Antibody Fv design against a TrmH family RNA methyltransferase

The site posed a problem of mixed chemistry. Acidic side chains, lysines and small nonpolar patches lay close together across helices, strands and loops, and a binder covering them had to replace the water around polar groups with suitable partners. The target was a TrmH family RNA methyltransferase from the Parcubacteria group, possibly a single domain of it, and the binder was an antibody Fv. All structures and outcomes here were computed, and none was confirmed by experiment.

Target sequence: MKKENPKKDDGDLQSDKLGAFEFKSKTLSYDQNKPRNRADYLKWLTDEEVKKYLTEQKLNYGVLIMNLLYDNNAGNIVRSANAFGASEIILYGHKTFDRRASVGSEFYEYFRHIKFTEDIDAIFAEYEVVVAVENNSGAMPLADFKWNPTQKTLMIFGQESGGIPKEILNKCDHVVEISQFGSVRSLNVAVAAGIIMNDYCTKTRGNI

Starting Fv: VH: QVQLQQSGPDVVRPGVSVKISCKGSGYDFIQYNMHWVKQSHAKSLEWIGVIKPYNEETKYNQKFKGKAAITVDKSSSTAYLELARLTSEDSAIYYCASSGPRRGMRYWGQGTSVTVSS VL: DIVLTQSPATLSVTPGDSVSLSCRASQTVSISLHWYQQKSHESPRLLIKYAKYRLSGIPSRFSGSGSGTDFTLSINSVETEDFGMYFCQQTYDYPLTFGAGTKLELK

In silico complex, binder last:
């Protein structure tokens, strides 16, 4: 609606967008005259030093983003993953996302890509706990949910219009929902991701 | 340390019911699924069903519908398997096991022997 | 229901031998195939999850391989404590099912 990329889509993201942006190289150069958008305590570091520092601060969880429709939700989730210390980001479906939403944070993150046709089971097998974020009658309220930071955890976030495919949802260890007190059916998926990741940080690191 | 402690062995007459308990400790009982597995002789393992303790949702192997009922008591962190109208074919060792819905069963109870005496 | 066929039914060996146990599924189970050991008078013990991922505390002489329909559990240099039953289990689709087992015994 407000994104330029959906209009350029004209029915086929794969032919144009797969070549336009890839994660094969990150610019690690630092220019003191044109610093990246970063928190003040990191201003004097090179890009390599910032990435090393942030890697050491990563928490024992990764995120998997259902990137089935090209919109800015994936980029906003990447931004939250940076802010809340996710250890890696897995893109399921399309391997690119709108970098305007991630505002440069993608330079400091670790990415993997899984095509639509690939079996997600191998990824799930690498993690001790897989948690889906979805509203449904079988979900546990986030307030009651307990994270275990000694268990390598994967958080799964769905698409705005389709959620998490049922086949994938049925493979998850837990389904967690954010309790809502208003009239809307659901939160925007990128907002929900931020809330869930912050909840992990709050419950496992103590003070935030 | 995770522990699943089952109730002791039962010897019962045909036609009665038996209720087996499985108490979980050392982990967050309500967050993880509890499975029940029948071993009717040293080789044969059969999955009976599973319960999600948080919302008490169950799924059964069709073979055991009408025979088995799986319940939980969240306040005591205890799962139950009730077996109805017992016959000699129900004589077996019954295990509880904790796991995610599609993962291997990581933790097992010690087993409960049920013997249906004619 | 997905049927798991284990072979051989019995495998007689001496300590130090290397062995392979087979599990074949009646339809694909992807990598959702798990291996258990059961010693006499004990509960099953999960050895390997997802075809190849050995659990913490399981000796490295145990390894698993396969995907789809054909799976193998290998024991390199069998030790005396390894004798017992070995079961495969699939968790790809409900109902969850087990193989009939392979008995590993002293020759």
């Amino acid at each position: 609606m407000k994104k330029e990329n959906p209009k350029k889509d004209d029915g086929d993201l794969q032919s144009d967008k797969l070549g336009a942006f890839e994660f094969k190289s990150k610019t690690l150069s630092y220019d003191q005259n044109k610093p990246r958008n970063r928190a003040d305590y990191l201003k004097w570091l090179t890009d390599e030093e910032v990435k090393k520092y942030l890697t050491e601060q990563k928490l024992n969880y990764g995120v998997l983003i259902m990137n089935l429709l090209y919109d800015n939700n994936a980029g906003n989730i990447v931004r939250s993953a940076n802010a809340f210390g996710a250890s890696e980001i897995i893109l399921y479906g399309h391997k690119t996302f709108d970098r305007r939403a991630s505002v440069g944070s993608e330079f400091y993150e670790y990415f993997r890509h899984i095509k639509f046709t690939e079996d997600i089971d191998a990824i799930f097998a690498e993690y001790e706990v897989v948690v889906a974020v979805e509203n449904n009658s079988g979900a546990m309220p986030l307030a009651d949910f307990k994270w275990n930071p000694t268990q390598k955890t994967l958080m799964i976030f769905g698409q705005e219009s389709g959620g998490i495919p049922k086949e994938i949802l049925n493979k998850c260890d837990h389904v967690v929902e954010i309790s809502q007190f208003g009239s809307v059916r659901s939160l925007n998926v990128a907002v929900a991701a931020g809330i869930i990741m912050n909840d992990y940080c709050t419950k496992t690191r103590g003070n935030i | 340390q995770v522990q699943l402690q089952q109730s002791g062995p039962d010897v019962v007459r045909p036609g009665v019911s038996v209720k087996i308990s499985c108490k979980g400790s050392g982990y967050d009982f309500i967050q993880y699924n509890m499975h029940w597995v029948k071993q009717s002789h040293a080789k044969s393992l059969e999955w009976i069903g599973v319960i999600k303790p948080y919302n008490e949702e169950t799924k059964y192997n069709q073979k055991f519908k009408g025979k088995a009922a799986i319940t939980v008591d969240k306040s005591s962190s205890t799962a139950y398997l009730e077996l109805a109208r017992l016959t000699s074919e129900d004589s077996a060792i019954y295990y509880c096991a904790s796991s995610g819905p599609r993962r291997g069963m990581r933790y097992w109870g010690q087993g409960t022997s049920v013997t249906v005496s004619s | 229901d997905i049927v798991l066929t284990q072979s051989p039914a019995t495998l007689s060996v001496t300590p130090g031998d290397s062995v392979s146990l087979s599990c074949r599924a009646s339809q694909t189970v992807s990598i959702s195939l798990h291996w258990y050991q059961q010693k006499s008078h004990e509960s099953p013990r999960l050895l390997i999850k997802y075809a190849k991922y050995r659990l913490s505390g399981i000796p490295s002489r145990f390894s698993g391989s396969g995907s789809g329909t054909d799976f193998t559990l290998s024991i390199n240099s069998v030790e005396t404590e390894d004798f017992g039953m070995y079961f495969c289990q699939q968790t790809y689709d409900y109902p969850l099912t087990f193989g009939a087992g392979t008995k590993l015994e002293l020759k």

H: and L: mark the binder's heavy and light chains, each numbered sequentially, and residues without a prefix belong to the target. Every design was made from and compared with the working design, the best one up to that point.

1. The swap was H:Y54W, and the predicted verdict was neutral for binding. In CDR-H2, the tyrosine had packed against M140 and P141 on a target loop. Tryptophan kept that packing and added a hydrogen bond to the backbone of A139. Either aromatic ring apparently covered this nonpolar patch adequately, and the extra bond brought no clear gain. The working design kept tyrosine.

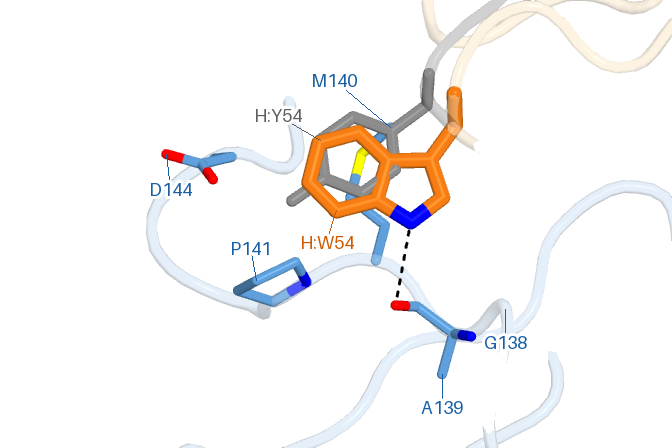
H:Y54W beside A139, M140 and P141, with the old side chain in gray, the new one in orange and target residues in blue. Each close-up shows one of several predicted models, with close polar atoms joined by dashes; a bond that most other predictions lack is treated as absent in the text.

2. On a quick pass, H:R103Y seemed to hurt predicted binding badly. This CDR-H3 arginine had packed on D173, formed a salt bridge with it and hydrogen-bonded to the backbone of F124 and Y127. Tyrosine instead lay against E128 and bonded to its backbone. Elsewhere, H:N55 gained a bond to the G138 backbone, and H:R102 packed on F124 and V130. These additions probably could not replace a positive group that served both a carboxylate and nearby carbonyls. The swap was dropped.

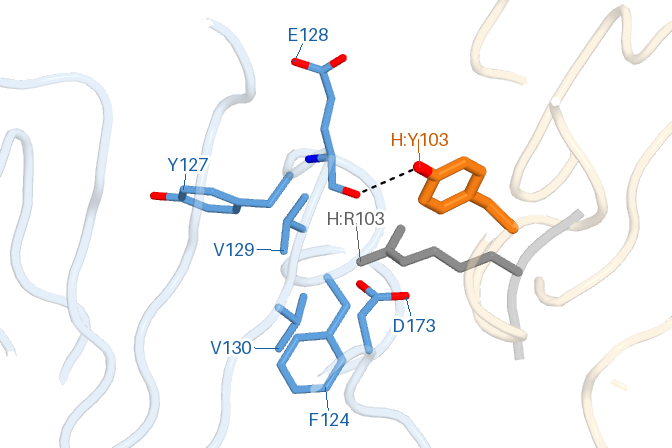
H:R103Y with F124, Y127, E128 and D173.

3. Carrying H:Y54Q and L:I31F, the binder was predicted to bind far worse than the working design. H:Y54 had covered M140 and P141, while L:I31 in CDR-L1 had rested on the helical residues D121 and A122. The variant could not be placed reliably, so its contacts were unknown. Losing the heavy-chain ring or crowding the helix with phenylalanine could each have been responsible. Neither swap was kept.

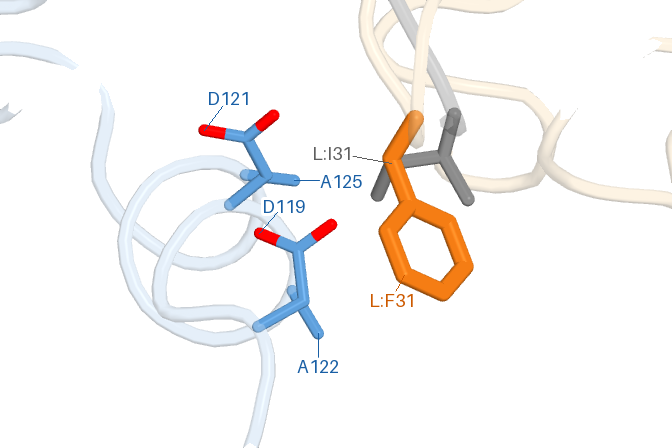
L:I31F near D121, A122 and A125.

4. For H:Y32H with H:Y54R, the computed binding outlook was strongly negative. H:Y32 in CDR-H1 had hydrogen-bonded to Q151 and packed on H174. Histidine shortened its reach, while arginine put a charge where H:Y54 had met nonpolar side chains. With no trustworthy model of the complex, the loss could not be assigned to either swap, and both were discarded.

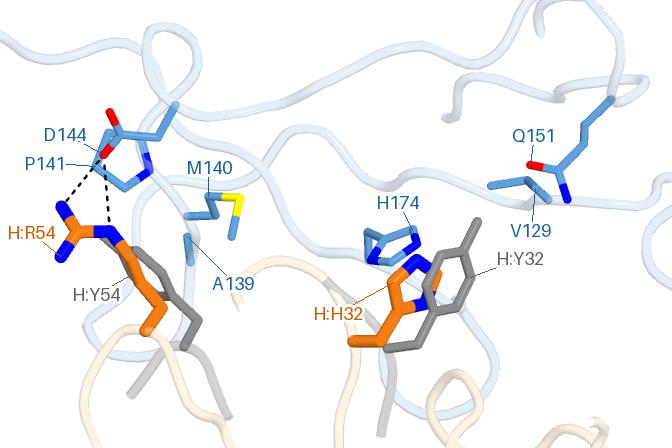
H:Y54R and H:Y32H with M140, P141, Q151 and H174.

5. The swap was H:R103S, with a predicted verdict of strongly destabilizing for binding. Serine held no lasting contact with the target, and L:I31 also lost its packing on A122. A short, neutral side chain presumably could neither reach the F124 and Y127 backbone nor balance the charge of D173. Arginine stayed.

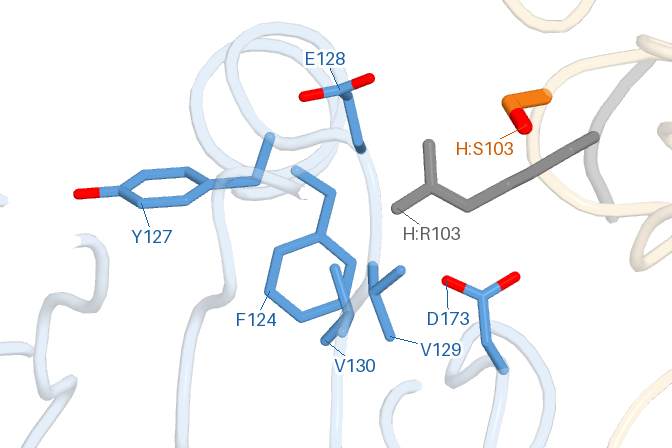
H:R103S with F124, Y127 and D173.

6. A first look at H:R102T suggested much weaker predicted binding. This CDR-H3 arginine had packed against K171, whereas threonine only grazed E128. Since arginine and lysine are both positive, the original contact probably relied on their long hydrocarbon segments, which threonine could not mimic. The lost charge may also have mattered on a surface with so many acids. The swap was set aside.

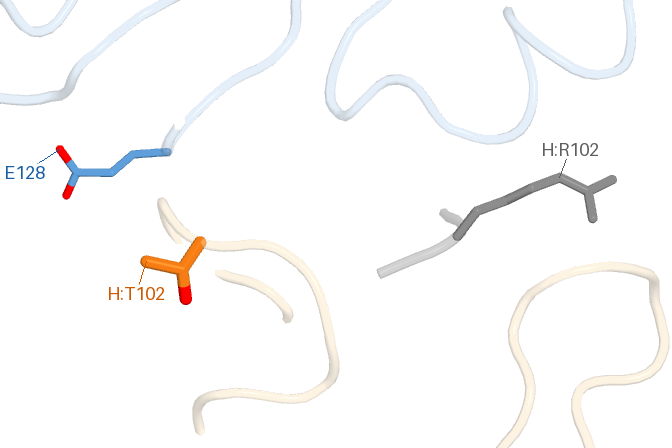
H:R102T near E128, with the old binder laid onto the new pose.

7. With H:R103V, the binder was expected to bind worse than the working design. Valine merely brushed K171, C172 and D173, and its side chain could supply neither the salt bridge nor the bonds to the target backbone. The contacts did not explain why it cost less than tyrosine or serine, but all these replacements pointed to a need for arginine's reach and charge. It was not retained.

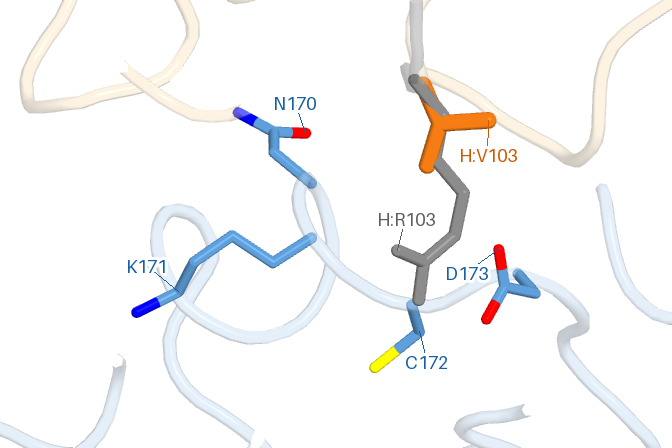
H:R103V near K171, C172 and D173, with the old binder laid onto the new pose.

8. The modelled binding outlook for H:Y54N was sharply negative. The ring that had packed on M140 and P141 gave way to a small amide, and no dependable binding orientation emerged. Because this swap stood alone and tryptophan had been tolerated, it suggested that the patch needed a broad aromatic face. H:Y54 remained.

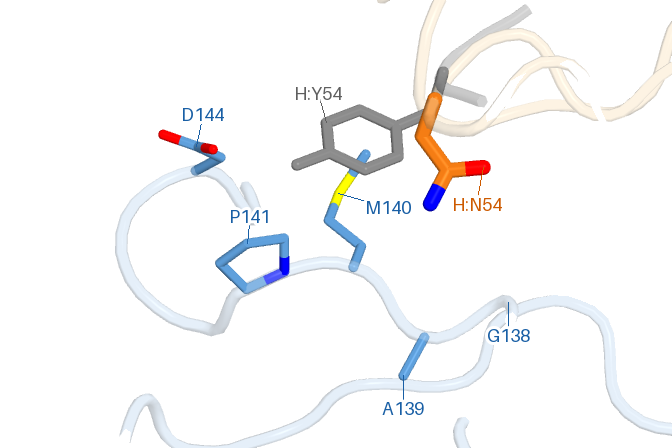
H:Y54N beside the loop holding A139, M140 and P141.

9. The swaps were H:Y32F and L:Y50G, and the predicted verdict was heavily destabilizing for binding. The first removed the hydroxyl from the residue that had bonded to Q151. The second removed the CDR-L2 ring that had packed on A125, and glycine may also have loosened that loop. The complex was too uncertain for new contacts to be read or the effects separated. Neither swap went forward.

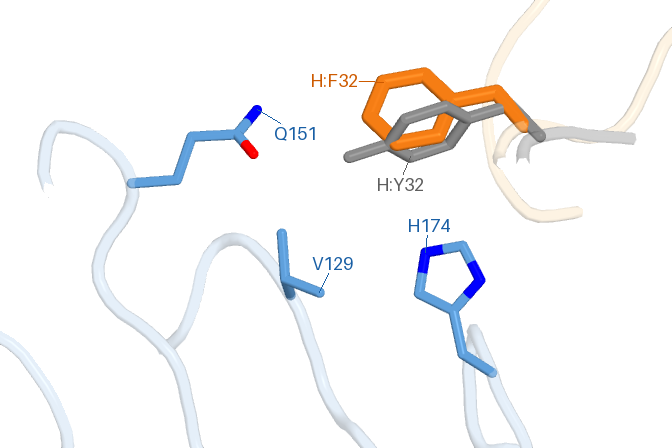
H:Y32F with V129, Q151 and H174.

10. On a quick pass, H:Y54N with H:P101F seemed very harmful to predicted binding. H:P101 in CDR-H3 had packed on D173, and H:Y54 on M140 and P141, but the variant had no reliable placement. H:Y54N alone had already produced such a result, so this design showed only that phenylalanine did not rescue it. Both were dropped.

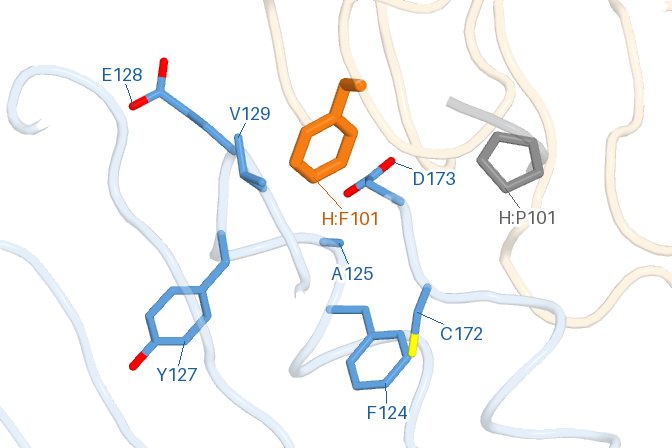
H:P101F near C172 and D173, with the variant laid onto the earlier design's pose.

11. Carrying L:S32Y, the binder was predicted to bind better than the working design. The CDR-L1 serine had scarcely reached D121. Tyrosine hydrogen-bonded to D121 and packed on both D121 and K171, although L:I31 lost its packing on A122. The ring probably filled space that serine had left open while still offering the acid a hydroxyl. This became the working design.

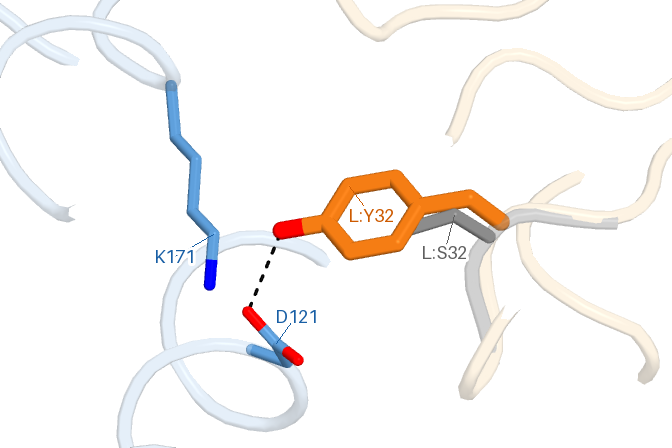
L:S32Y with D121 and K171.

12. For H:P101R, the predicted binding outlook was about neutral. Proline had packed only on D173. Arginine packed on N170, C172 and D173, bonded to the N170 backbone and used its own backbone for a hydrogen bond to D173. The richer contacts gave no clear benefit, perhaps because ordering a flexible side chain and losing proline's rigidity offset them. Proline stayed in the working design.

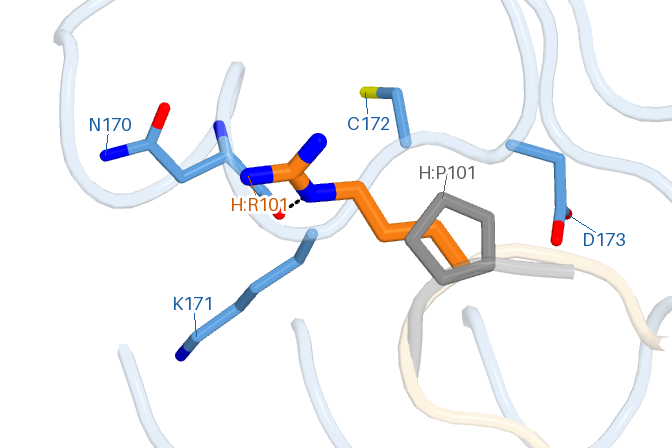
H:P101R with N170, C172 and D173.

13. The swap was H:G100L, and the predicted verdict was stabilizing for binding. Glycine in CDR-H3 had made only glancing contact with D173. Leucine packed on D173 and on the strand residues V129 and H174, and H:R103 gained packing on E128. In exchange, H:Q31 lost its backbone hydrogen bond to H174, and H:Y32 no longer packed there. Burying nonpolar surface against the strands likely outweighed those losses. The swap joined L:S32Y in the working design.

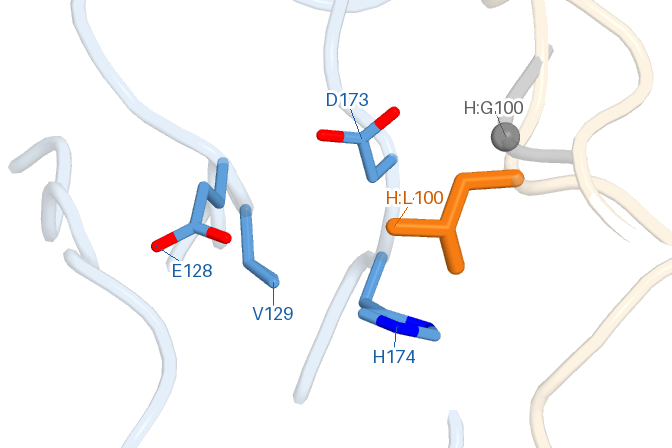
H:G100L with V129, D173 and H174.

14. At first look, H:D28E seemed neutral for predicted binding. The CDR-H1 aspartate had formed a salt bridge with K146, while the longer glutamate simply packed against that lysine. The precise pairing apparently mattered little, although the negative charge was present in both versions. Aspartate was kept.

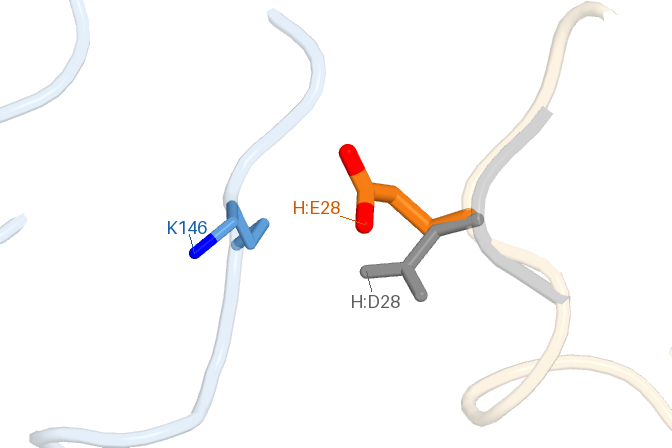
H:D28E beside K146.

15. With L:I31D, the binder was expected to bind worse than the working design. Isoleucine had packed on D121, but aspartate hardly met D121 or A122, and H:R103 lost its packing on E128. Exchanging a nonpolar contact for a carboxylate next to another acid probably combined poorer packing with repulsion. The swap was discarded.

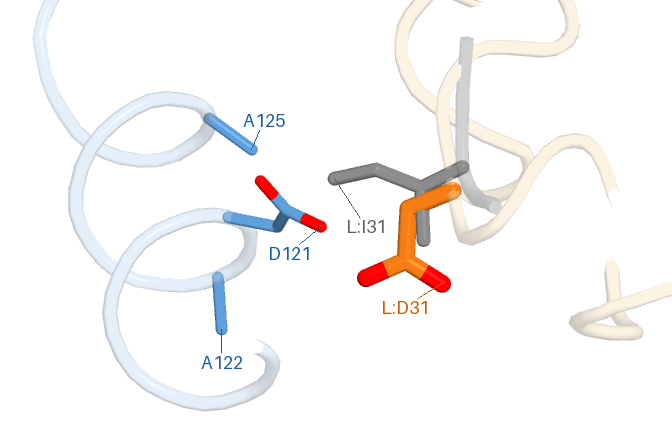
L:I31D near D121 and A122.

16. The computed binding outlook for H:Y32K was roughly neutral. Tyrosine had hydrogen-bonded to Q151, which lysine only skimmed. That bond therefore seemed dispensable in this background, where H:Y32 had already stopped packing on H174. The working design was unchanged.

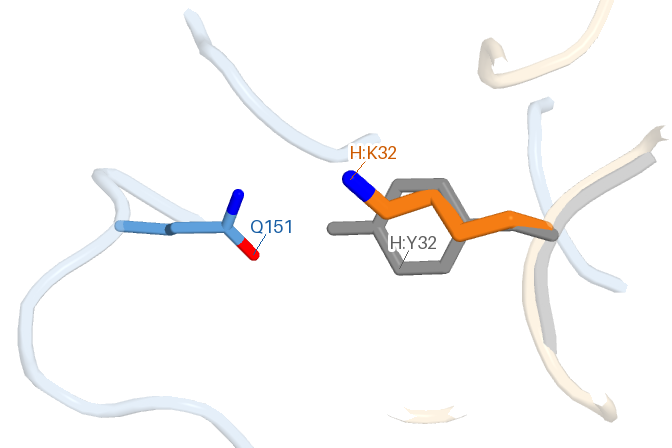
H:Y32K beside Q151.

17. The swaps were H:P101N and L:Y50F, with a predicted verdict of stabilizing for binding. Asparagine kept proline's packing on D173, added packing on C172 and hydrogen-bonded to the backbone of N170 and C172. Its own backbone also bonded to D173. Phenylalanine packed on A125 as tyrosine had, while H:R103 lost its packing on E128. A compact amide may have suited the target backbone at less cost than arginine, but neither swap was tested alone, so the credit could not be divided. Both were carried forward.

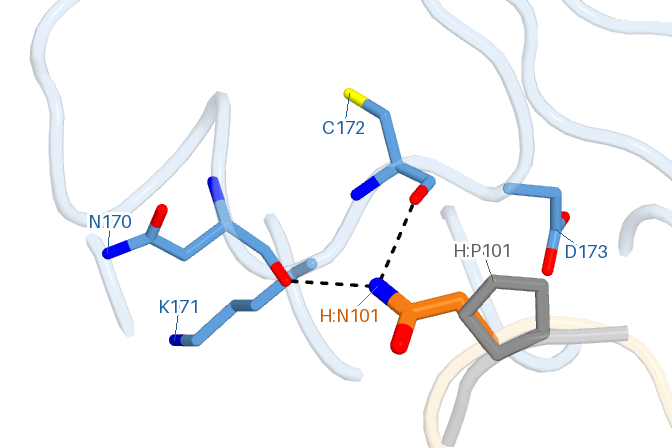
H:P101N with N170, C172 and D173.

Design 17 was the best overall, combining L:S32Y, H:G100L, H:P101N and L:Y50F. It was predicted to bind far better than the starting Fv, and its interface was modelled with confidence.

Final Fv: VH: QVQLQQSGPDVVRPGVSVKISCKGSGYDFIQYNMHWVKQSHAKSLEWIGVIKPYNEETKYNQKFKGKAAITVDKSSSTAYLELARLTSEDSAIYYCASSLNRRGMRYWGQGTSVTVSS VL: DIVLTQSPATLSVTPGDSVSLSCRASQTVSIYLHWYQQKSHESPRLLIKFAKYRLSGIPSRFSGSGSGTDFTLSINSVETEDFGMYFCQQTYDYPLTFGAGTKLELK

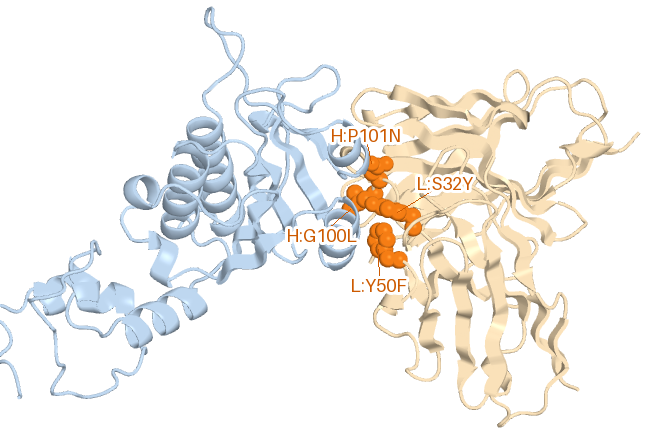
The whole final complex, with the target in pale blue, the binder in pale orange and side chains that differ from the start as orange spheres.

The predictions favored an interface centered on CDR-H3, with arginine at H:103 serving D173 and the F124 and Y127 backbone, and arginine at H:102 lying along K171. They favored a nonpolar leucine at H:100 against V129, an aromatic ring at H:54 over M140 and P141, and tyrosine at L:32 reaching D121 and K171. Asparagine at H:101 and phenylalanine at L:50 were favored as a pair, while H:28 and H:32 each tolerated the single swap tried there. The changes to avoid, by the same predictions, were replacing either of those arginines with a shorter or neutral residue, putting a small polar side chain at H:54, and placing an acid at L:31 beside D121.